The target is a bacterial phosphoribosyl-AMP cyclohydrolase.

Target sequence: MKNEKSGQPANWTTEEQPTPKFDANGLIPAIVQDAVTQDVLTLAYMNAESLAKTLASGETWFFSRSRQELWHKGATSGNTQKVVEIRCDCDADALLVLVQPNGPACHTGAQTCFYRTLDNRPTGKPSNWKTVRLENRPTGKPNN

Starting minibinder: GSKYNFKKYKKLIIRILAQKAKELKKKGKDMSEKGLNKFLLDFFKSFGSKYYNDEFFKEFLKELKKQ

All structures and effects described here are computed predictions of the interface, and none has been measured.

What happens when the starting binder takes Leu12Lys, Ile13Met and Tyr51Arg?

Prediction: The variant ranks far worse, so the starting design remains the reference. Leu12 and Ile13, on the binder's first helix, lie against target Leu55, while Ile13 and, faintly, the loop residue Tyr51 reach target Ala56. The variant cannot be placed reliably. A charge beside that nonpolar patch may be costly, but the edits cannot be separated.

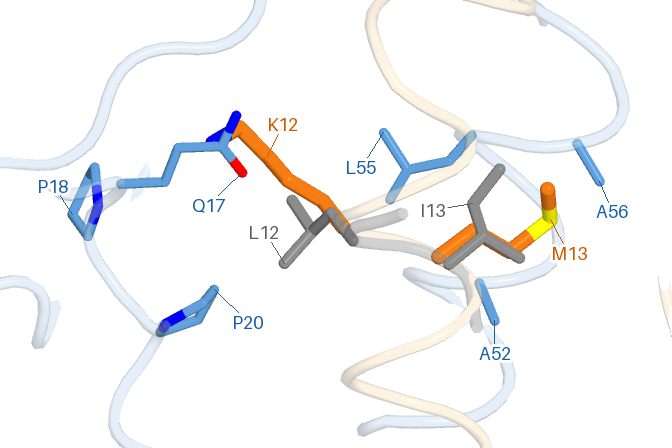
Ile13Met and Leu12Lys near target Gln17, Leu55 and Ala56, with old side chains gray, new ones orange and target residues blue. In every panel, a dashed line is a polar contact in that particular model; a bond that most other predictions lack is treated as absent in the text.

Does Lys50Val, in a binder loop, make a difference?

Prediction: It is expected to help, and the variant becomes the reference. Neither side chain touches the target consistently, so the cause is unclear. Elsewhere, binder Leu12 gains target Gln17 and binder Lys20 gains target Ala48, while binder Tyr4 lets go of target Leu55 and Gly58.

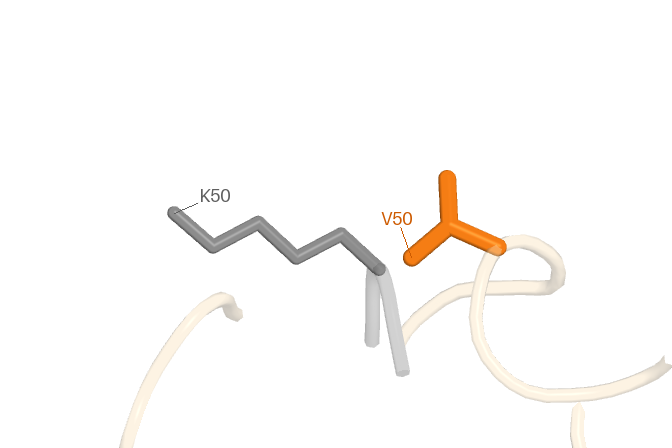
Lys50Val, with no target residue near enough to draw.

How does the binder respond to Ile16Trp with Ser46Leu?

Prediction: Predicted binding is sharply reduced, and no dependable pose emerges. In the reference, Ile16 fits against target Ala48 and Leu51, and Ser46, on the second helix, hydrogen-bonds to target Lys53. Tryptophan may be too bulky, and leucine's side chain cannot make that bond.

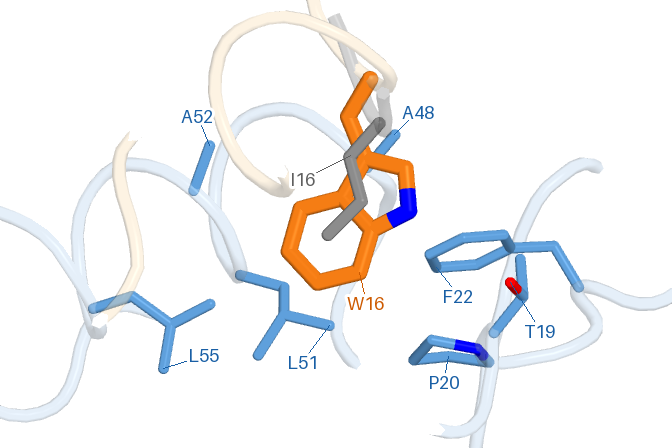
Ile16Trp beside target Phe22, Ala48 and Leu51.

What about Ile16Val alone?

Prediction: This variant is predicted to bind more weakly. Valine keeps target Ala48 but loses Leu51, suggesting that isoleucine's extra carbon helps fill this nonpolar site.

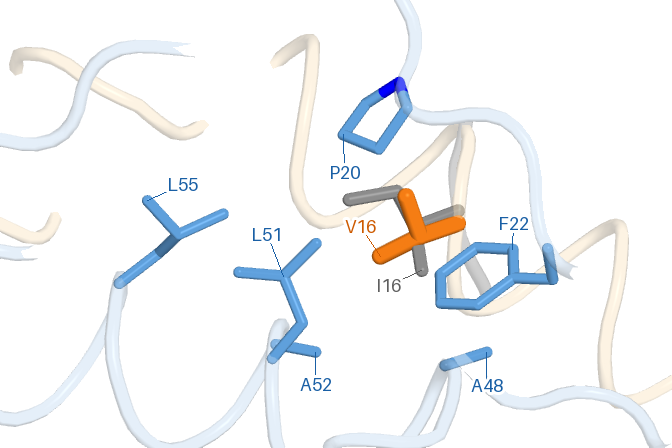
Ile16Val beside target Ala48 and Leu51.

What follows from pairing Leu12Gln with Ser46Ala?

Prediction: The pair is expected to hurt badly. Binder Gln12 stays against target Gln17 but gives up Leu55. Binder Ala46 still touches target Trp61, but has no hydroxyl to bond with Lys53. Either loss could matter.

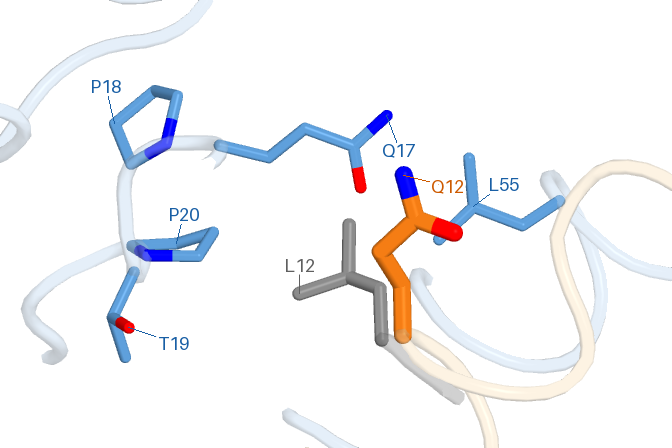
Leu12Gln near target Gln17 and Leu55.

How do Leu12Gly and Gln19Leu fare?

Prediction: They rank much worse, leaving the binder without a credible placement. Glycine removes the side chain that covers target Gln17 and Leu55, and it tends to loosen helices. Binder Gln19 only skims the target loop at Thr19, Pro20 and Phe22, so position 12 is the likelier cause.

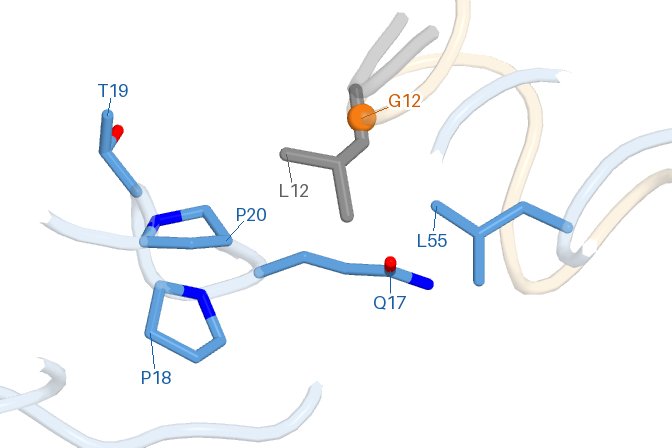
Leu12Gly near target Gln17, Pro20 and Leu55.

What do Asn5Phe and Phe47Leu do together?

Prediction: Predicted binding is improved, and both edits enter the reference. Where Asn5 only grazes the target, Phe5 settles on target Gly58 and Val83. On the second helix, Leu47 keeps target Lys53 and trades Ala56 for Trp61. Glycine leaves room for a ring and valine offers it a nonpolar surface, a plausible source of gain, though either edit may be responsible.

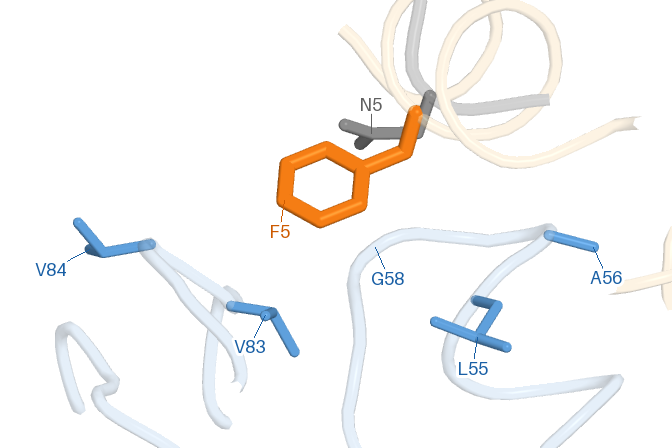
Asn5Phe beside target Leu55, Gly58 and Val83.

Where do Phe5Met, Phe6Gln and Ile16Val lead?

Prediction: The variant is predicted to bind far more weakly. Met5 leaves target Gly58 and Val83, and Gln6 hardly meets the target Ala56 that Phe6 covers. Val16 again loses target Leu51, though it picks up Phe22. The valine edit is unfavorable alone, and removing the rings probably adds to the cost.

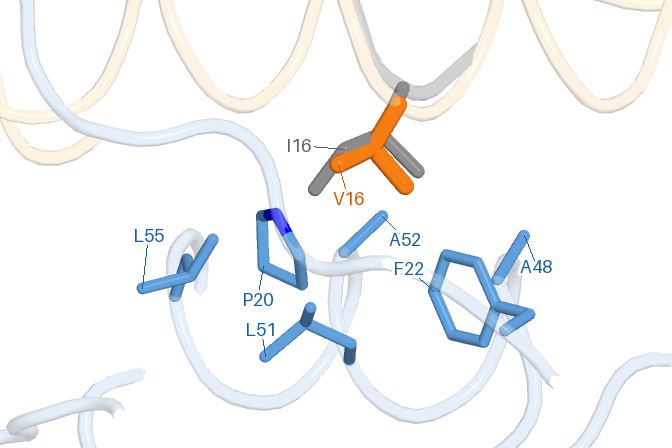
Ile16Val among target Phe22, Ala48 and Leu51.

What is the effect of Ile16Lys?

Prediction: This single edit is expected to hurt severely. The fit against target Ala48 and Leu51 gives way to an uncertain pose, probably because a charged group is hard to bury among nonpolar side chains.

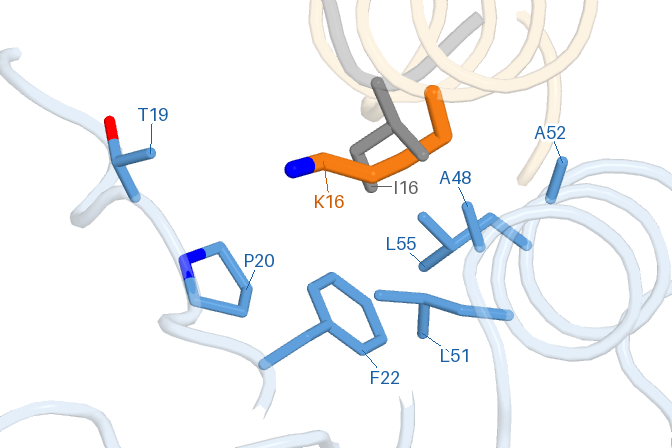
Ile16Lys near target Phe22, Ala48 and Leu51.

How does Ile13Phe compare with the reference?

Prediction: It ranks worse. The ring keeps target Leu55 and exchanges Ala56 for Leu51 and Ala52, and the binder shifts. Its Phe5 slides off target Gly58 and Val83, and its Phe6 leaves target Ala56. The extra bulk seems to displace useful contacts nearby.

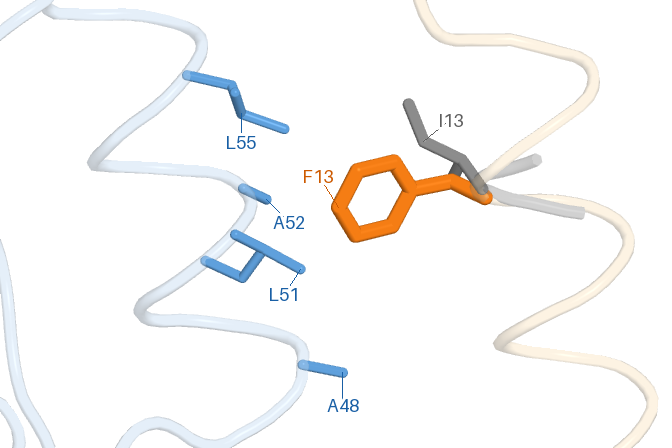
Ile13Phe near target Leu51, Ala52 and Leu55, with the old binder overlaid on the new pose.

And Leu17Phe, a turn further along the helix?

Prediction: Predicted binding is reduced. Both side chains rest on target Ala52, so the ring finds no new partner, and the contacts do not explain the decline.

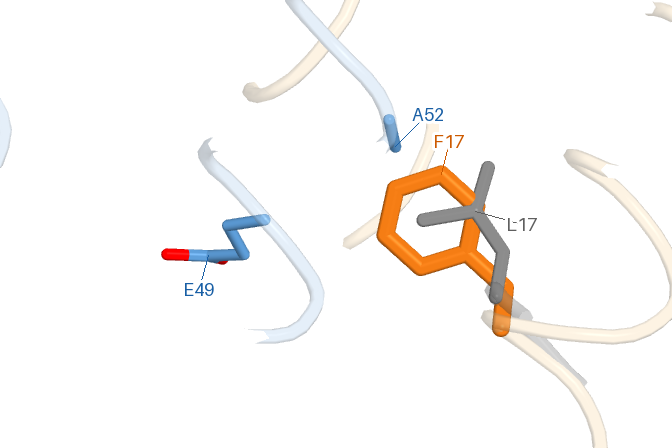
Leu17Phe beside target Glu49 and Ala52.

What comes of Lys8Arg, Gln19Phe and Leu47Gln?

Prediction: The combination ranks far worse. Position 8 loses its backbone hydrogen bond to target Gln17, and Phe19 merely brushes target Phe22 and Ala48. Gln47 moves from target Lys53 and Trp61 to Ser57. A polar amide may suit the lysine's carbon chain and the tryptophan ring poorly, but its share of the loss is unknown.

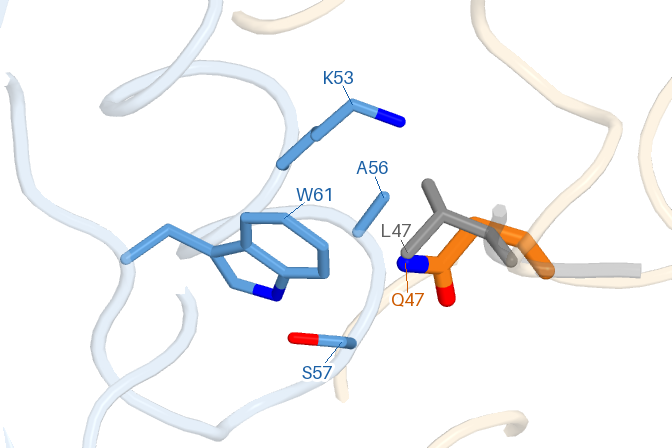
Leu47Gln among target Lys53, Ser57 and Trp61.

What if the binder takes Tyr9His, Ile13Tyr and Arg15His?

Prediction: These edits are expected to hurt greatly, and the model finds no convincing pose. In the reference, Tyr9 and Ile13 both cover target Leu55. Arg15 forms a salt bridge with target Glu16 and hydrogen bonds with target Thr19 and the Gln17 backbone. Histidine is shorter and mostly uncharged, so it probably cannot replace that network, and tyrosine may crowd position 13.

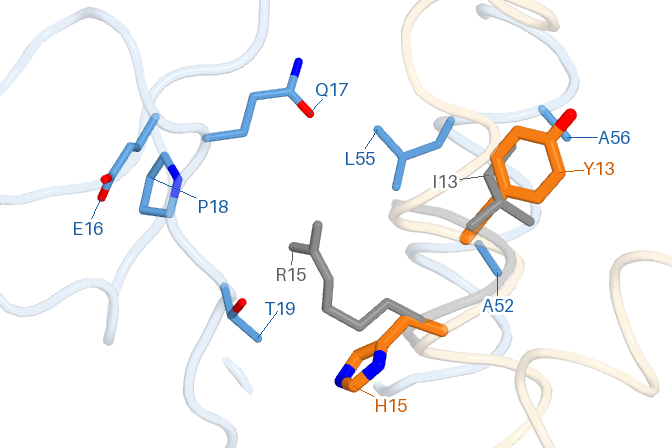
Ile13Tyr and Arg15His near target Glu16, Gln17, Thr19 and Leu55.

How do Lys8Arg, Ile13Thr and Lys20Trp combine?

Prediction: The variant is predicted to bind more tightly and becomes the reference. Position 8 swaps its bond to target Gln17 for one to the Val84 backbone, and binder Tyr9 now bonds to the target Ile86 backbone, both on a strand. Trp20 spans target Ala48 and Glu49, extending the lysine's contact with Ala48. Thr13 has little contact left with target Leu55 and Ala56, while binder Ile16 gains target Pro20 and Ala52. A smaller residue 13 may let its neighbors settle closer, but no edit earns the credit alone.

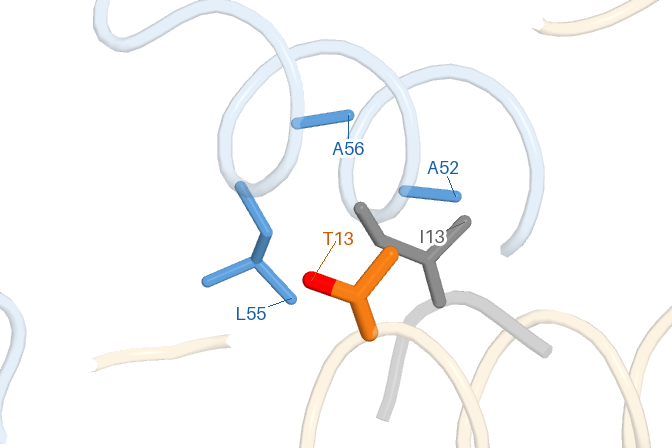
Ile13Thr near target Ala52, Leu55 and Ala56.

What do Phe6His and Gln19His bring?

Prediction: They rank worse. His19 makes firmer contact with target Phe22 than glutamine does, but the more polar His6 scarcely touches target Ala56. Losing phenylalanine's cover there may outweigh the new contact.

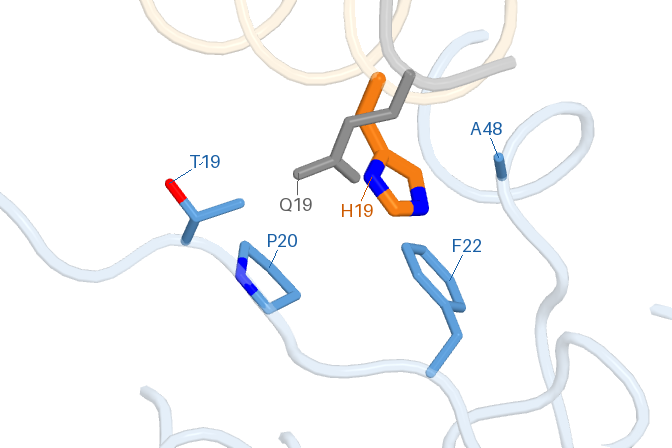
Gln19His near target Thr19, Pro20 and Phe22.

How does the interface respond to Leu12Asn with Phe43Arg?

Prediction: Predicted binding is greatly reduced. Asn12 trades packing against target Leu55 for a hydrogen bond to target Gln17. Phe43, on the second helix, lies across target Ala52, Lys53 and Ala56, whereas Arg43 forms a salt bridge with target Glu49 and a backbone hydrogen bond with target Lys53. The new polar bonds apparently cannot repay the lost nonpolar packing.

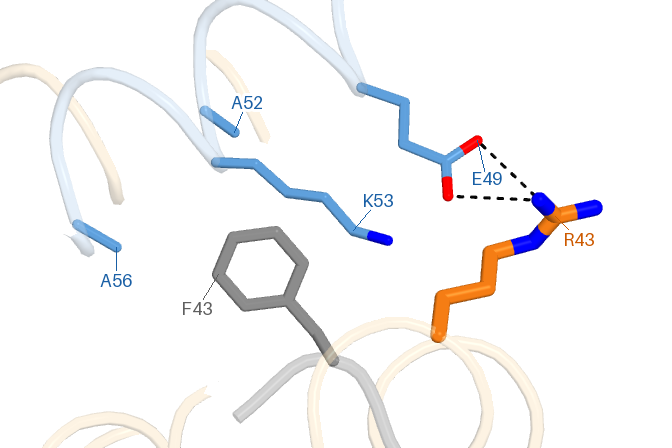
Phe43Arg beside target Glu49, Ala52, Lys53 and Ala56.

What about Tyr4Glu, Trp20Tyr and Lys25Ala?

Prediction: Predicted binding is essentially unchanged, and the reference stays. Binder positions 4 and 25 have no lasting target contact before or after. Tyr20 loses target Ala48 but still lies against Glu49 and adds a hydrogen bond to it, which may be an even exchange.

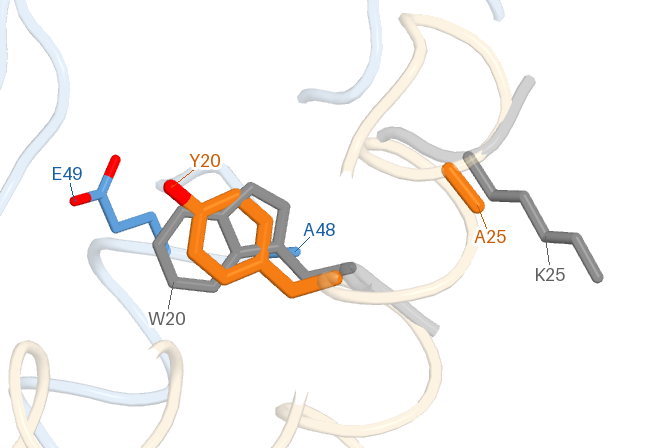
Trp20Tyr and Lys25Ala, with target Ala48 and Glu49.

How do Phe5Leu and Ile16Met perform?

Prediction: The variant is predicted to bind more weakly. Leu5 keeps target Gly58 and Val83 but loses Leu55, which Phe5 reaches in this reference. Met16 retains target Leu51 and Ala52 but exchanges Pro20 and Ala48 for Phe22. Both residues remain nonpolar, so shape probably matters as well.

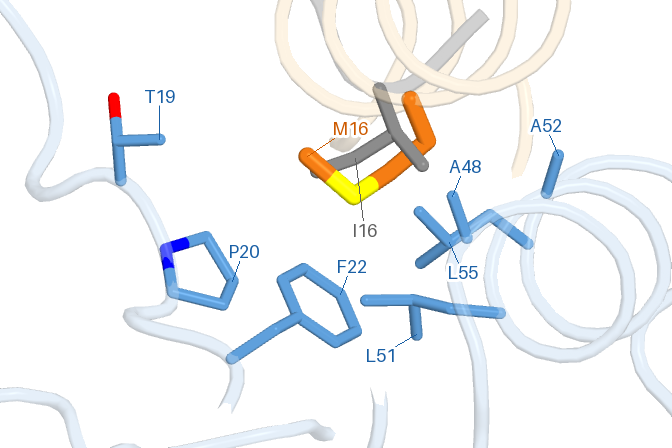
Ile16Met among target Pro20, Phe22, Ala48, Leu51 and Ala52.

The best design carries Asn5Phe, Lys8Arg, Ile13Thr, Lys20Trp, Phe47Leu and Lys50Val. It ranks far better than the start, and its interface is predicted with confidence.

Final sequence: GSKYFFKRYKKLTIRILAQWAKELKKKGKDMSEKGLNKFLLDFFKSLGSVYYNDEFFKEFLKELKKQ

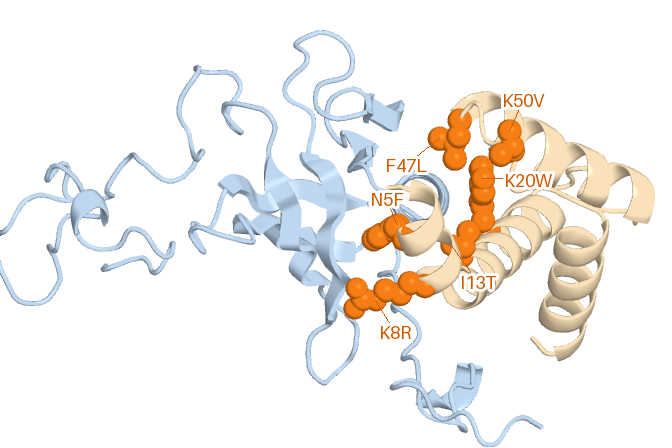
The final complex, with the target pale blue, the binder pale orange and side chains that differ from the start as orange spheres.

The predictions favor nonpolar cover over the target helix from Ala48 to Ser57. On the binder's first helix, that means Phe5 over target Leu55, Gly58 and Val83, Phe6 on Ala56, Leu12 on Leu55 and Leu17 on Ala52. Position 16 is best served by isoleucine, since shorter or charged replacements rank worse even alone. Position 20 accepts tryptophan or tyrosine beside target Glu49. On the second helix, Phe43 and Leu47 cover target Lys53 and Ala56, with Leu47 also reaching Trp61.

Polar bonds sit around this core: binder Arg8 and Tyr9 to the target backbone at Val84 and Ile86, binder Arg15 to target Gln17 and Thr19, and binder Ser46 to target Lys53. Valine at binder position 50 is also favored, for reasons the contacts leave open.

The predictions argue against a charge at binder position 16 and against aromatic bulk at 13 or 17. They also disfavor giving up nonpolar side chains at 6, 12, 43 and 47, even for a new hydrogen bond or salt bridge, although that evidence comes from combined edits.